Mutating a minibinder against a Phenylobacterium histidine phosphatase family protein

The target sequence: MGNQAHRPALILIRHAAPAQDPNVPPPQWPLSDEGRAAARALAAKLKNLAPVAVVSSPEIKALETVRILTEGLGLTVETDPAFAELHRPKWPFSDTATFEARVAHLLENPHLSIEGAEPAGEAAARFSEGLFRHATRPLMVGTHGTILAAYLGLETGRCDADLWKSLRLPEALVLDADRRLIERISV

The starting binder: HLESLSDDSKIDLATAIKWRRAFVLEEILARGARPSRSEAEEFSRASRADLEEFEELLRAGRAEEALELFDAILRRYARLKRRLERRRARARRR

Here is the predicted structure of the unmutated complex.
Amino acid sequence: MGNQAHRPALILIRHAAPAQDPNVPPPQWPLSDEGRAAARALAAKLKNLAPVAVVSSPEIKALETVRILTEGLGLTVETDPAFAELHRPKWPFSDTATFEARVAHLLENPHLSIEGAEPAGEAAARFSEGLFRHATRPLMVGTHGTILAAYLGLETGRCDADLWKSLRLPEALVLDADRRLIERISV
Amino acid sequence: HLESLSDDSKIDLATAIKWRRAFVLEEILARGARPSRSEAEEFSRASRADLEEFEELLRAGRAEEALELFDAILRRYARLKRRLERRRARARRR
């Protein structure tokens, strides 16, 4: 087998659905029962990818997701805040359309802080630094939708809001060694 | 003219350099040059300090000094890449 750039190098995971609780800070939300079931279904679809290392955002919904996905693989799940969601602590709760418009605006302007949020370009760079610290491949990474869209936009310098809107909860994005998206796996 | 960007897009030069740095790190990893965890953390810490200084020079209007620092940052990336590639080559001979 020759060296092929199309072999999986990164398995990037958008976490499964959390149990939203207004009395708990969002980074501390666990998975819902539906989210756990979806993560198990995704695990079945990922059996042939065989990651040799796994790291996660410290946010509980992401950590729980990858623990389910790697159950039985004998891997220690590490955490690294480099993979935490794009920071937007000052964004108010809003309806879906307003939230989506804010995210699109932020992704389309990766150098700007939109309403106090971390610029998308900074989130992408932070993610890459995490990947550099966790250099073993194939690597599974538990993370979040907005920072994934920001990271995938690094090569072009433009972040893809349409990609962000199309992400499922949960979903695996499989990249090769050249950062090409070779497969999207969802349930 | 440059200040009349039609889409009102504004690219912070410091952010663009952070992206360029991230892209270079990804290229290093794609070629199989794998740092240890402590090497990666030390490199990231030193690189972050350089980027903070770069941002400060830009805010102070010291563009030529900022460009010289940027070149130094790229040379550090190249040295790390060569070191890791040499170490990888030695390990494969075992």

The site centres on the target helix running through G121, A125, E129 and F132, together with nearby loops and the stretch around Y151 and L154. Binder helix 1 lies along it, from target H111 at one end to F132 at the other, where a binder loop and helix 2 turn back past target A135 and R133. All structures and binding changes here are computed by structure prediction, and none is measured.

Mutant 1. A40Q changes an alanine in binder helix 2 that rests against target F132 and R133. This variant is predicted to engage the target less strongly than the working design, which at this point is the starting sequence. It has no reliable bound model, so I can only infer that a long polar side chain suits this spot less well than a methyl group.

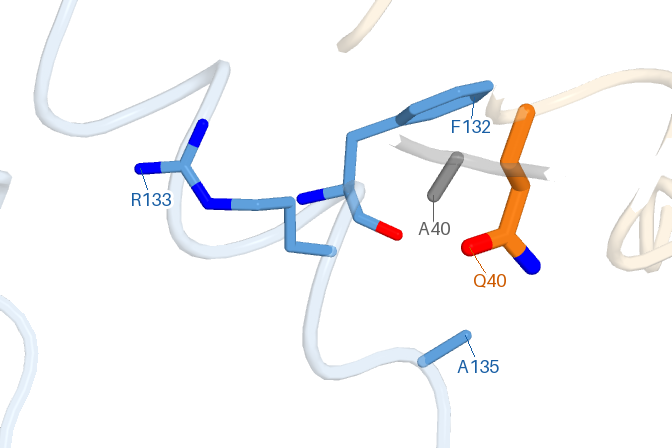
Binder mutation A40Q near target F132, R133 and A135, with the old side chain gray, the new one orange and target residues blue. These views use one predicted model apiece and draw its polar contacts as dashes; the text follows the consensus of the predictions, so the two can differ.

Mutant 2. R34E alters a binder loop arginine that lies against target A135 and hydrogen bonds to its backbone, while R48H alters a helix 2 arginine that pairs with target E129 but sits near the like-charged R133. Together they lower predicted affinity. The binder cannot be placed with confidence. Glutamate cannot donate arginine's hydrogen bond, and histidine is a poor salt bridge partner, so either could be responsible.

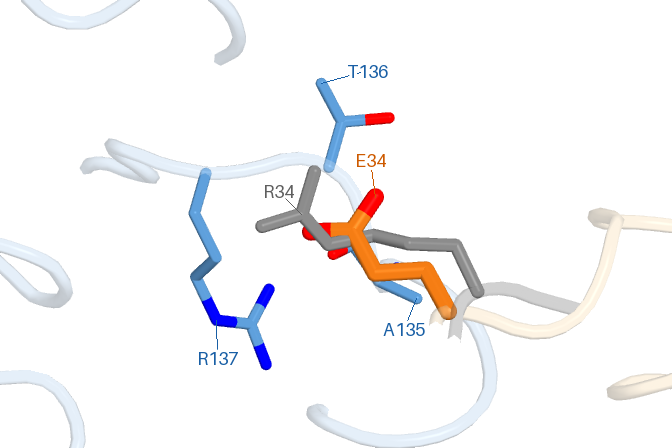
Binder mutation R34E beside target A135, T136 and R137.

Mutant 3. R34E, at the contact with target A135, now comes with E41N, which shortens a helix 2 side chain lying against target R133. Following these mutations, the binder is expected to bind more weakly, and its position is uncertain. R34E is common to this mutant and the previous one, which makes it a suspect, but removing an acid from beside R133 could also cost something.

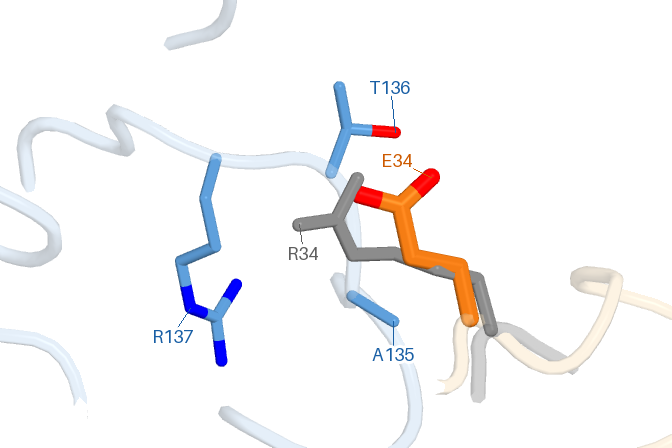
Binder mutation R34E with target residues A135, T136 and R137.

Mutant 4. L25M and A40E change two binder residues that meet target F132, from helix 1 and helix 2 respectively; A40 also touches R133. I'd call the pair a loser for predicted binding. There is no dependable complex to inspect. Glutamate might in principle pair with R133, but it also brings bulk and charge beside an aromatic ring, and its effect cannot be separated from the methionine's.

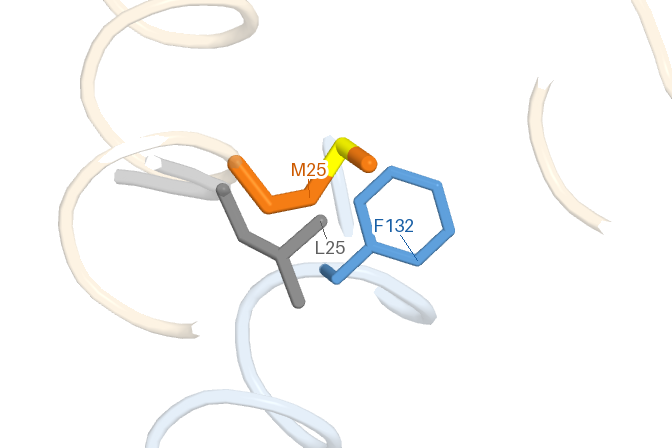
Binder mutation L25M next to target F132.

Mutant 5. R34I replaces the loop arginine on target A135, and R48A trims away the arginine paired with target E129. If these go ahead, the working design is predicted to remain the better binder. Again the model settles on no clear placement. Neither new side chain can hydrogen bond, so lost polar contacts are a plausible cause, though I cannot say at which position.

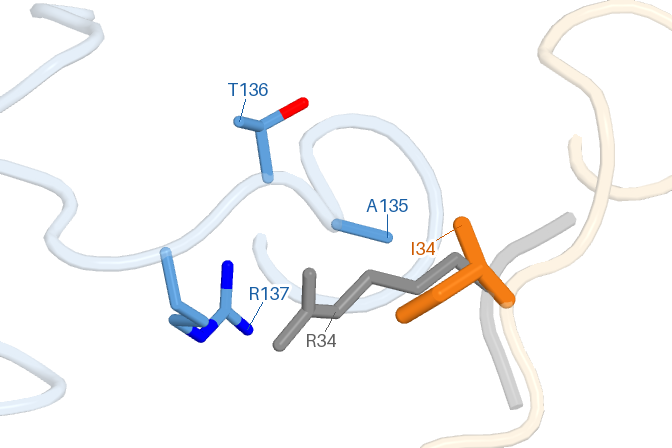
Binder mutation R34I alongside target A135, T136 and R137.

Mutant 6. A40S adds just a hydroxyl to the binder alanine against target F132 and R133. The variant engages the target less strongly in the prediction, with no trustworthy bound arrangement. Since both serine and glutamine fall short on their own, size is unlikely to be the whole story. The position probably favors a nonpolar side chain, and alanine's strong helix preference may also help.

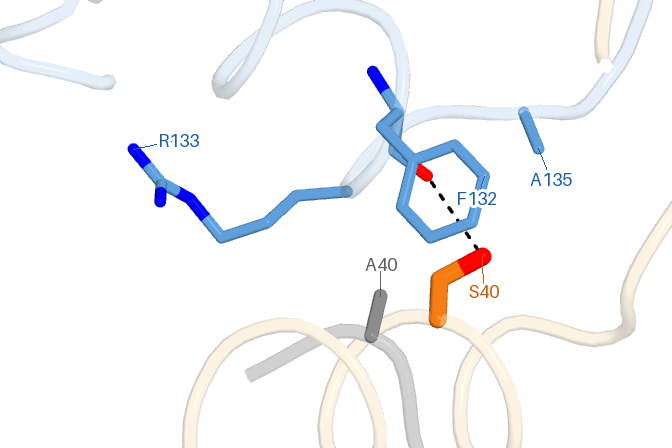
Binder mutation A40S beside target F132, R133 and A135.

Mutant 7. K18Q and R21M neutralize two helix 1 residues that form salt bridges with target E122 and E129, respectively. The pair raises predicted affinity and becomes the working design. Q18 only grazes target E122 and A125, and M21 keeps no consistent contact. Elsewhere, binder W19 gains target C159 and binder I28 gains F132, while binder T15 loses G121 and binder F43 loses F132. Exposed salt bridges often contribute little because water competes for the charges, and helix 1 may seat better without these two. Neither mutation can take the credit alone.

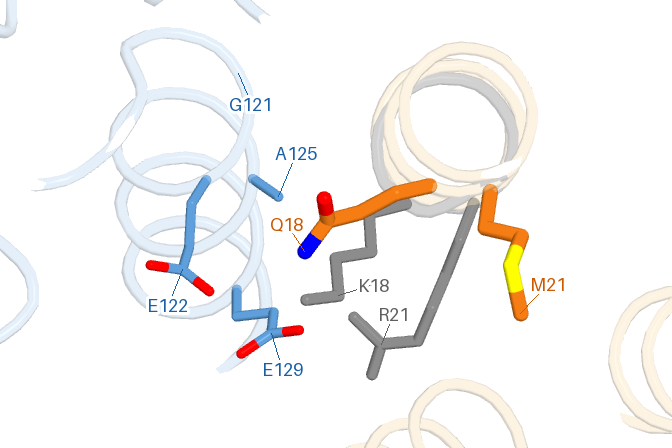
Binder mutations K18Q and R21M near target G121, E122, A125 and E129.

Mutant 8. Q18M changes the glutamine skimming target E122 and A125, and R34L replaces the arginine hydrogen bonded to the backbone of target A135. After these mutations, the binder is predicted to bind far more weakly, and no convincing complex emerges. Every replacement of R34 has now accompanied a loss. That suggests the arginine is useful, although it has always changed alongside another residue.

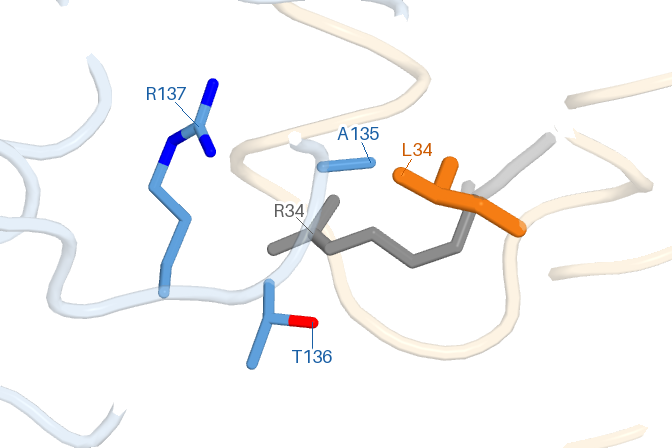
Binder mutation R34L, overlaid on the earlier design's pose, with target A135, T136 and R137.

Mutant 9. P35F substitutes an aromatic ring for the binder loop proline nestled against target F132 and A135. I'd call it a loser for predicted binding, by a wide margin. The model cannot dock it convincingly. Proline both restrains the loop and offers a compact nonpolar surface, so phenylalanine may loosen the turn, crowd F132, or both.

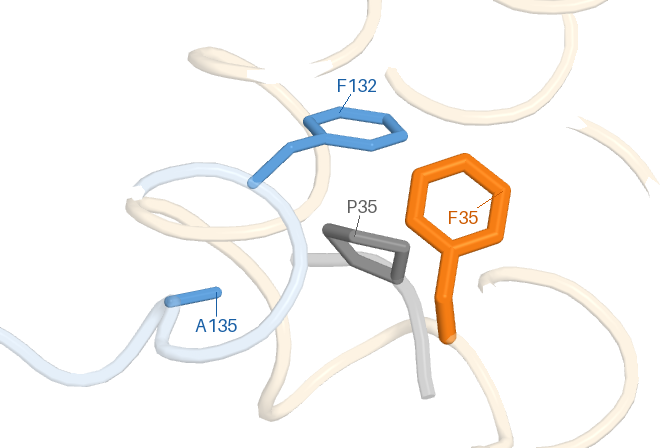
Binder mutation P35F, overlaid on the earlier design's pose, with target F132 and A135.

Mutant 10. Q18F changes the light contact with target E122 and A125, and L80M changes a helix 3 leucine that packs against target F132. With these in place, the working design is expected to be much the better binder. The mutant's placement is unresolved. As in mutant 8, a hydrophobic residue at binder position 18 may sit poorly beside the acidic E122, but each case includes a second mutation.

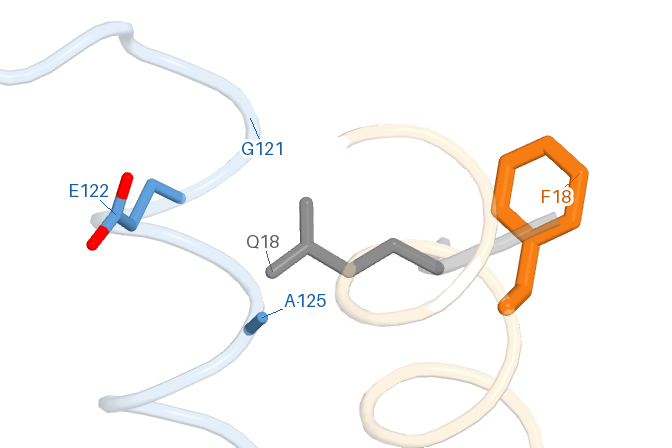
Binder mutation Q18F near target G121, E122 and A125.

Mutant 11. E26P replaces a helix 1 glutamate that hydrogen bonds to target S128 and Y151 and lies against R179. S44D changes a helix 2 serine that just brushes target E129 and R133. This variant is predicted to engage the target far less strongly, and it yields no reliable complex. Proline is my main suspect, since it removes the carboxylate and tends to kink a helix, though an aspartate near E129 could add repulsion.

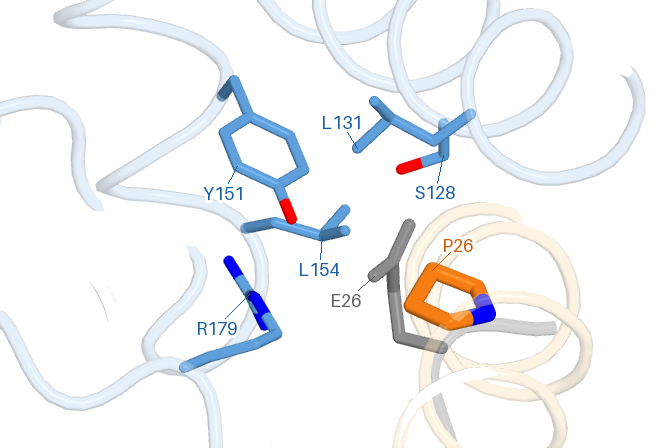
Binder mutation E26P, overlaid on the earlier design's pose, with target S128, L131, Y151, L154 and R179.

Mutant 12. T15L enlarges the helix 1 threonine against target H111, and P35W replaces the loop proline on target F132 and A135. Together they sharply lower predicted affinity, leaving the binding geometry undefined. Tryptophan probably repeats the trouble seen with phenylalanine at this position, so the result says little about leucine at binder position 15.

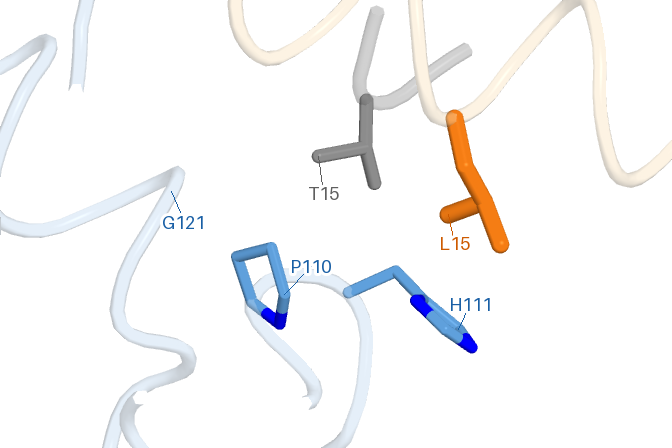
Binder mutation T15L, overlaid on the earlier design's pose, with target P110, H111 and G121.

Mutant 13. L84Q makes a polar residue of a helix 3 leucine that only just reaches target F132. Following L84Q, the binder is predicted to bind more strongly, and the mutation is carried forward. Q84 itself has no persistent target contact. Binder T15 regains target G121, binder W19 hydrogen bonds to the backbone of L154, and binder R34 picks up R137 while losing its hydrogen bond to A135. The benefit looks indirect, perhaps a shift in how the helices settle; the local contacts do not explain it.

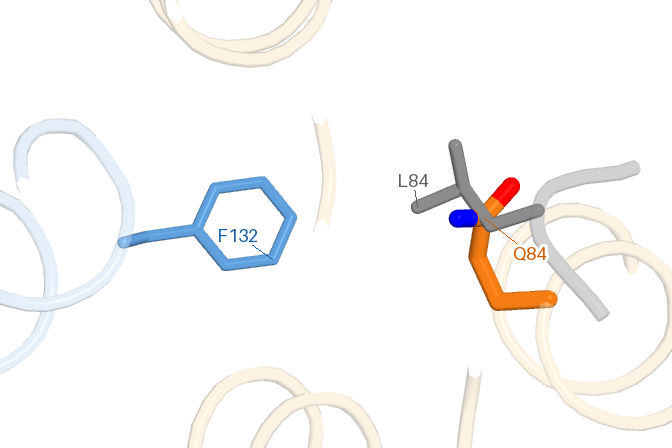
Binder mutation L84Q near target F132.

Mutant 14. D12Q and L29M fall at opposite ends of the helix 1 contact surface, where the aspartate touches target H111 and the leucine touches target L131, F132 and A135. I'd call the pair a winner for predicted binding, and both join the working design. Q12 keeps H111 and adds L112, while M29 keeps F132 and A135 but gives up L131. Glutamine's longer reach and better helix propensity may help, as may methionine's flexibility, but their shares are unknown.

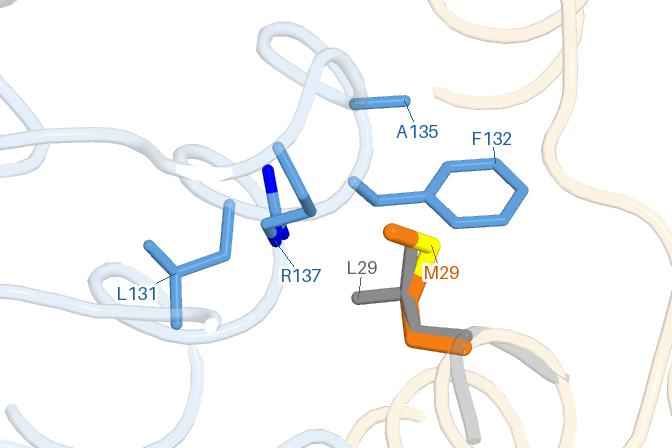
Binder mutation L29M among target L131, F132, A135 and R137.

Mutant 15. R37M changes a helix 2 arginine that forms a salt bridge with target E78 and hydrogen bonds to H134 and the backbone of R133. If it goes ahead, the working design is predicted to be the better binder by far. No credible bound model remains. Methionine keeps much of arginine's length but none of its hydrogen bond donors, so this polar network very likely anchors helix 2.

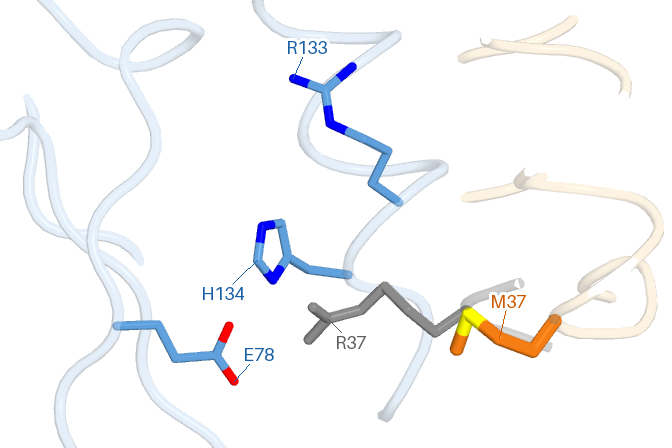
Binder mutation R37M, overlaid on the earlier design's pose, with target E78, R133 and H134.

Mutant 16. R48H returns on its own, at a binder arginine that now sits near target R133 without its original salt bridge to E129. The variant is computed to engage the target less strongly than the working design. Yet H48 hydrogen bonds to target E129, and binder S44 gains a hydrogen bond to R133. These contacts do not account for the loss. Arginine may be supporting the binder's own helix, which would also fit the earlier histidine and alanine mutants.

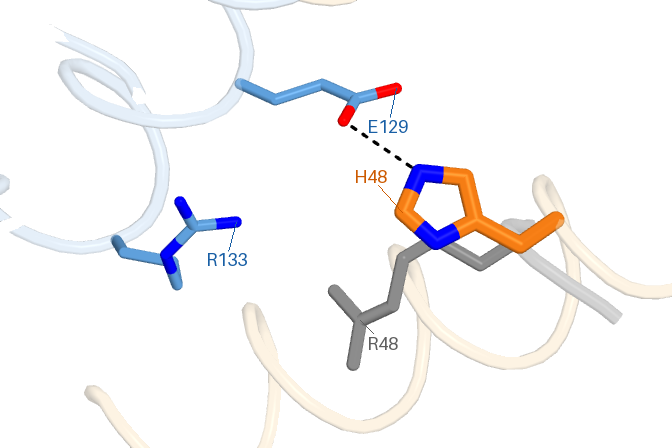
Binder mutation R48H with target E129 and R133.

Mutant 17. T15S and F23Q change helix 1 residues that touch target H111 and G121, and target E155, respectively. The pair leaves predicted affinity about unchanged and is not kept. S15 hydrogen bonds to target H111 and the backbone of P110, and Q23 to the backbone of L154. Binder A16 also reaches H111, but binder W19 trades P110 and G157 for A124, and binder E26 loses L154. The new hydrogen bonds seem merely to offset lost packing.

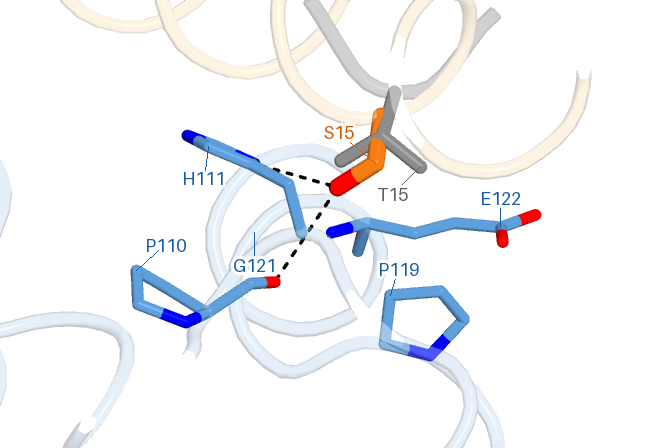
Binder mutation T15S near target P110, H111, P119, G121 and E122.

The best design is mutant 14, which carries D12Q, K18Q, R21M, L29M and L84Q. It has a confidently modelled interface and is predicted to bind far better than the starting binder.

Its sequence: HLESLSDDSKIQLATAIQWRMAFVLEEIMARGARPSRSEAEEFSRASRADLEEFEELLRAGRAEEALELFDAILRRYARLKRRQERRRARARRR

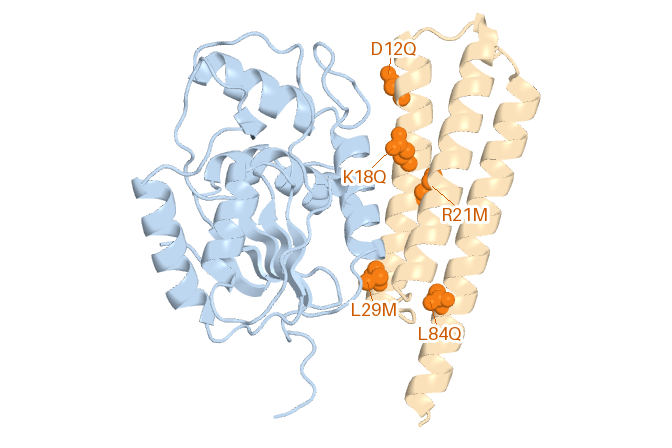
The final complex, with the target pale blue, the binder pale orange and side chains that differ from the start as orange spheres.

The predictions favor a nonpolar collar around target F132, formed by binder L25, I28, M29, P35, A40 and F43, with proline kept at 35 and alanine at 40. Along helix 1, binder W19 spreads over target P110, H111, G121, L154 and G157, and A22 fits against A125 and L154, though neither is tested by mutation. The clearest polar requirement is binder R37, reaching target E78, R133 and H134. Binder E26, bonded to target S128 and Y151, and R34, against A135 and R137, also look worth keeping, on the weaker evidence of paired mutations.

At the margins, the predictions favor neutral binder residues: glutamine at 12, 18 and 84, and methionine at 21, with no need for the original salt bridges to target E122 and E129. Binder R48 is better left in place. They argue against aromatic bulk at binder position 35, polar groups at 40, and probably hydrophobic residues at 18 or proline within helix 1. Extra hydrogen bonds alone are no guarantee of better predicted binding at this site.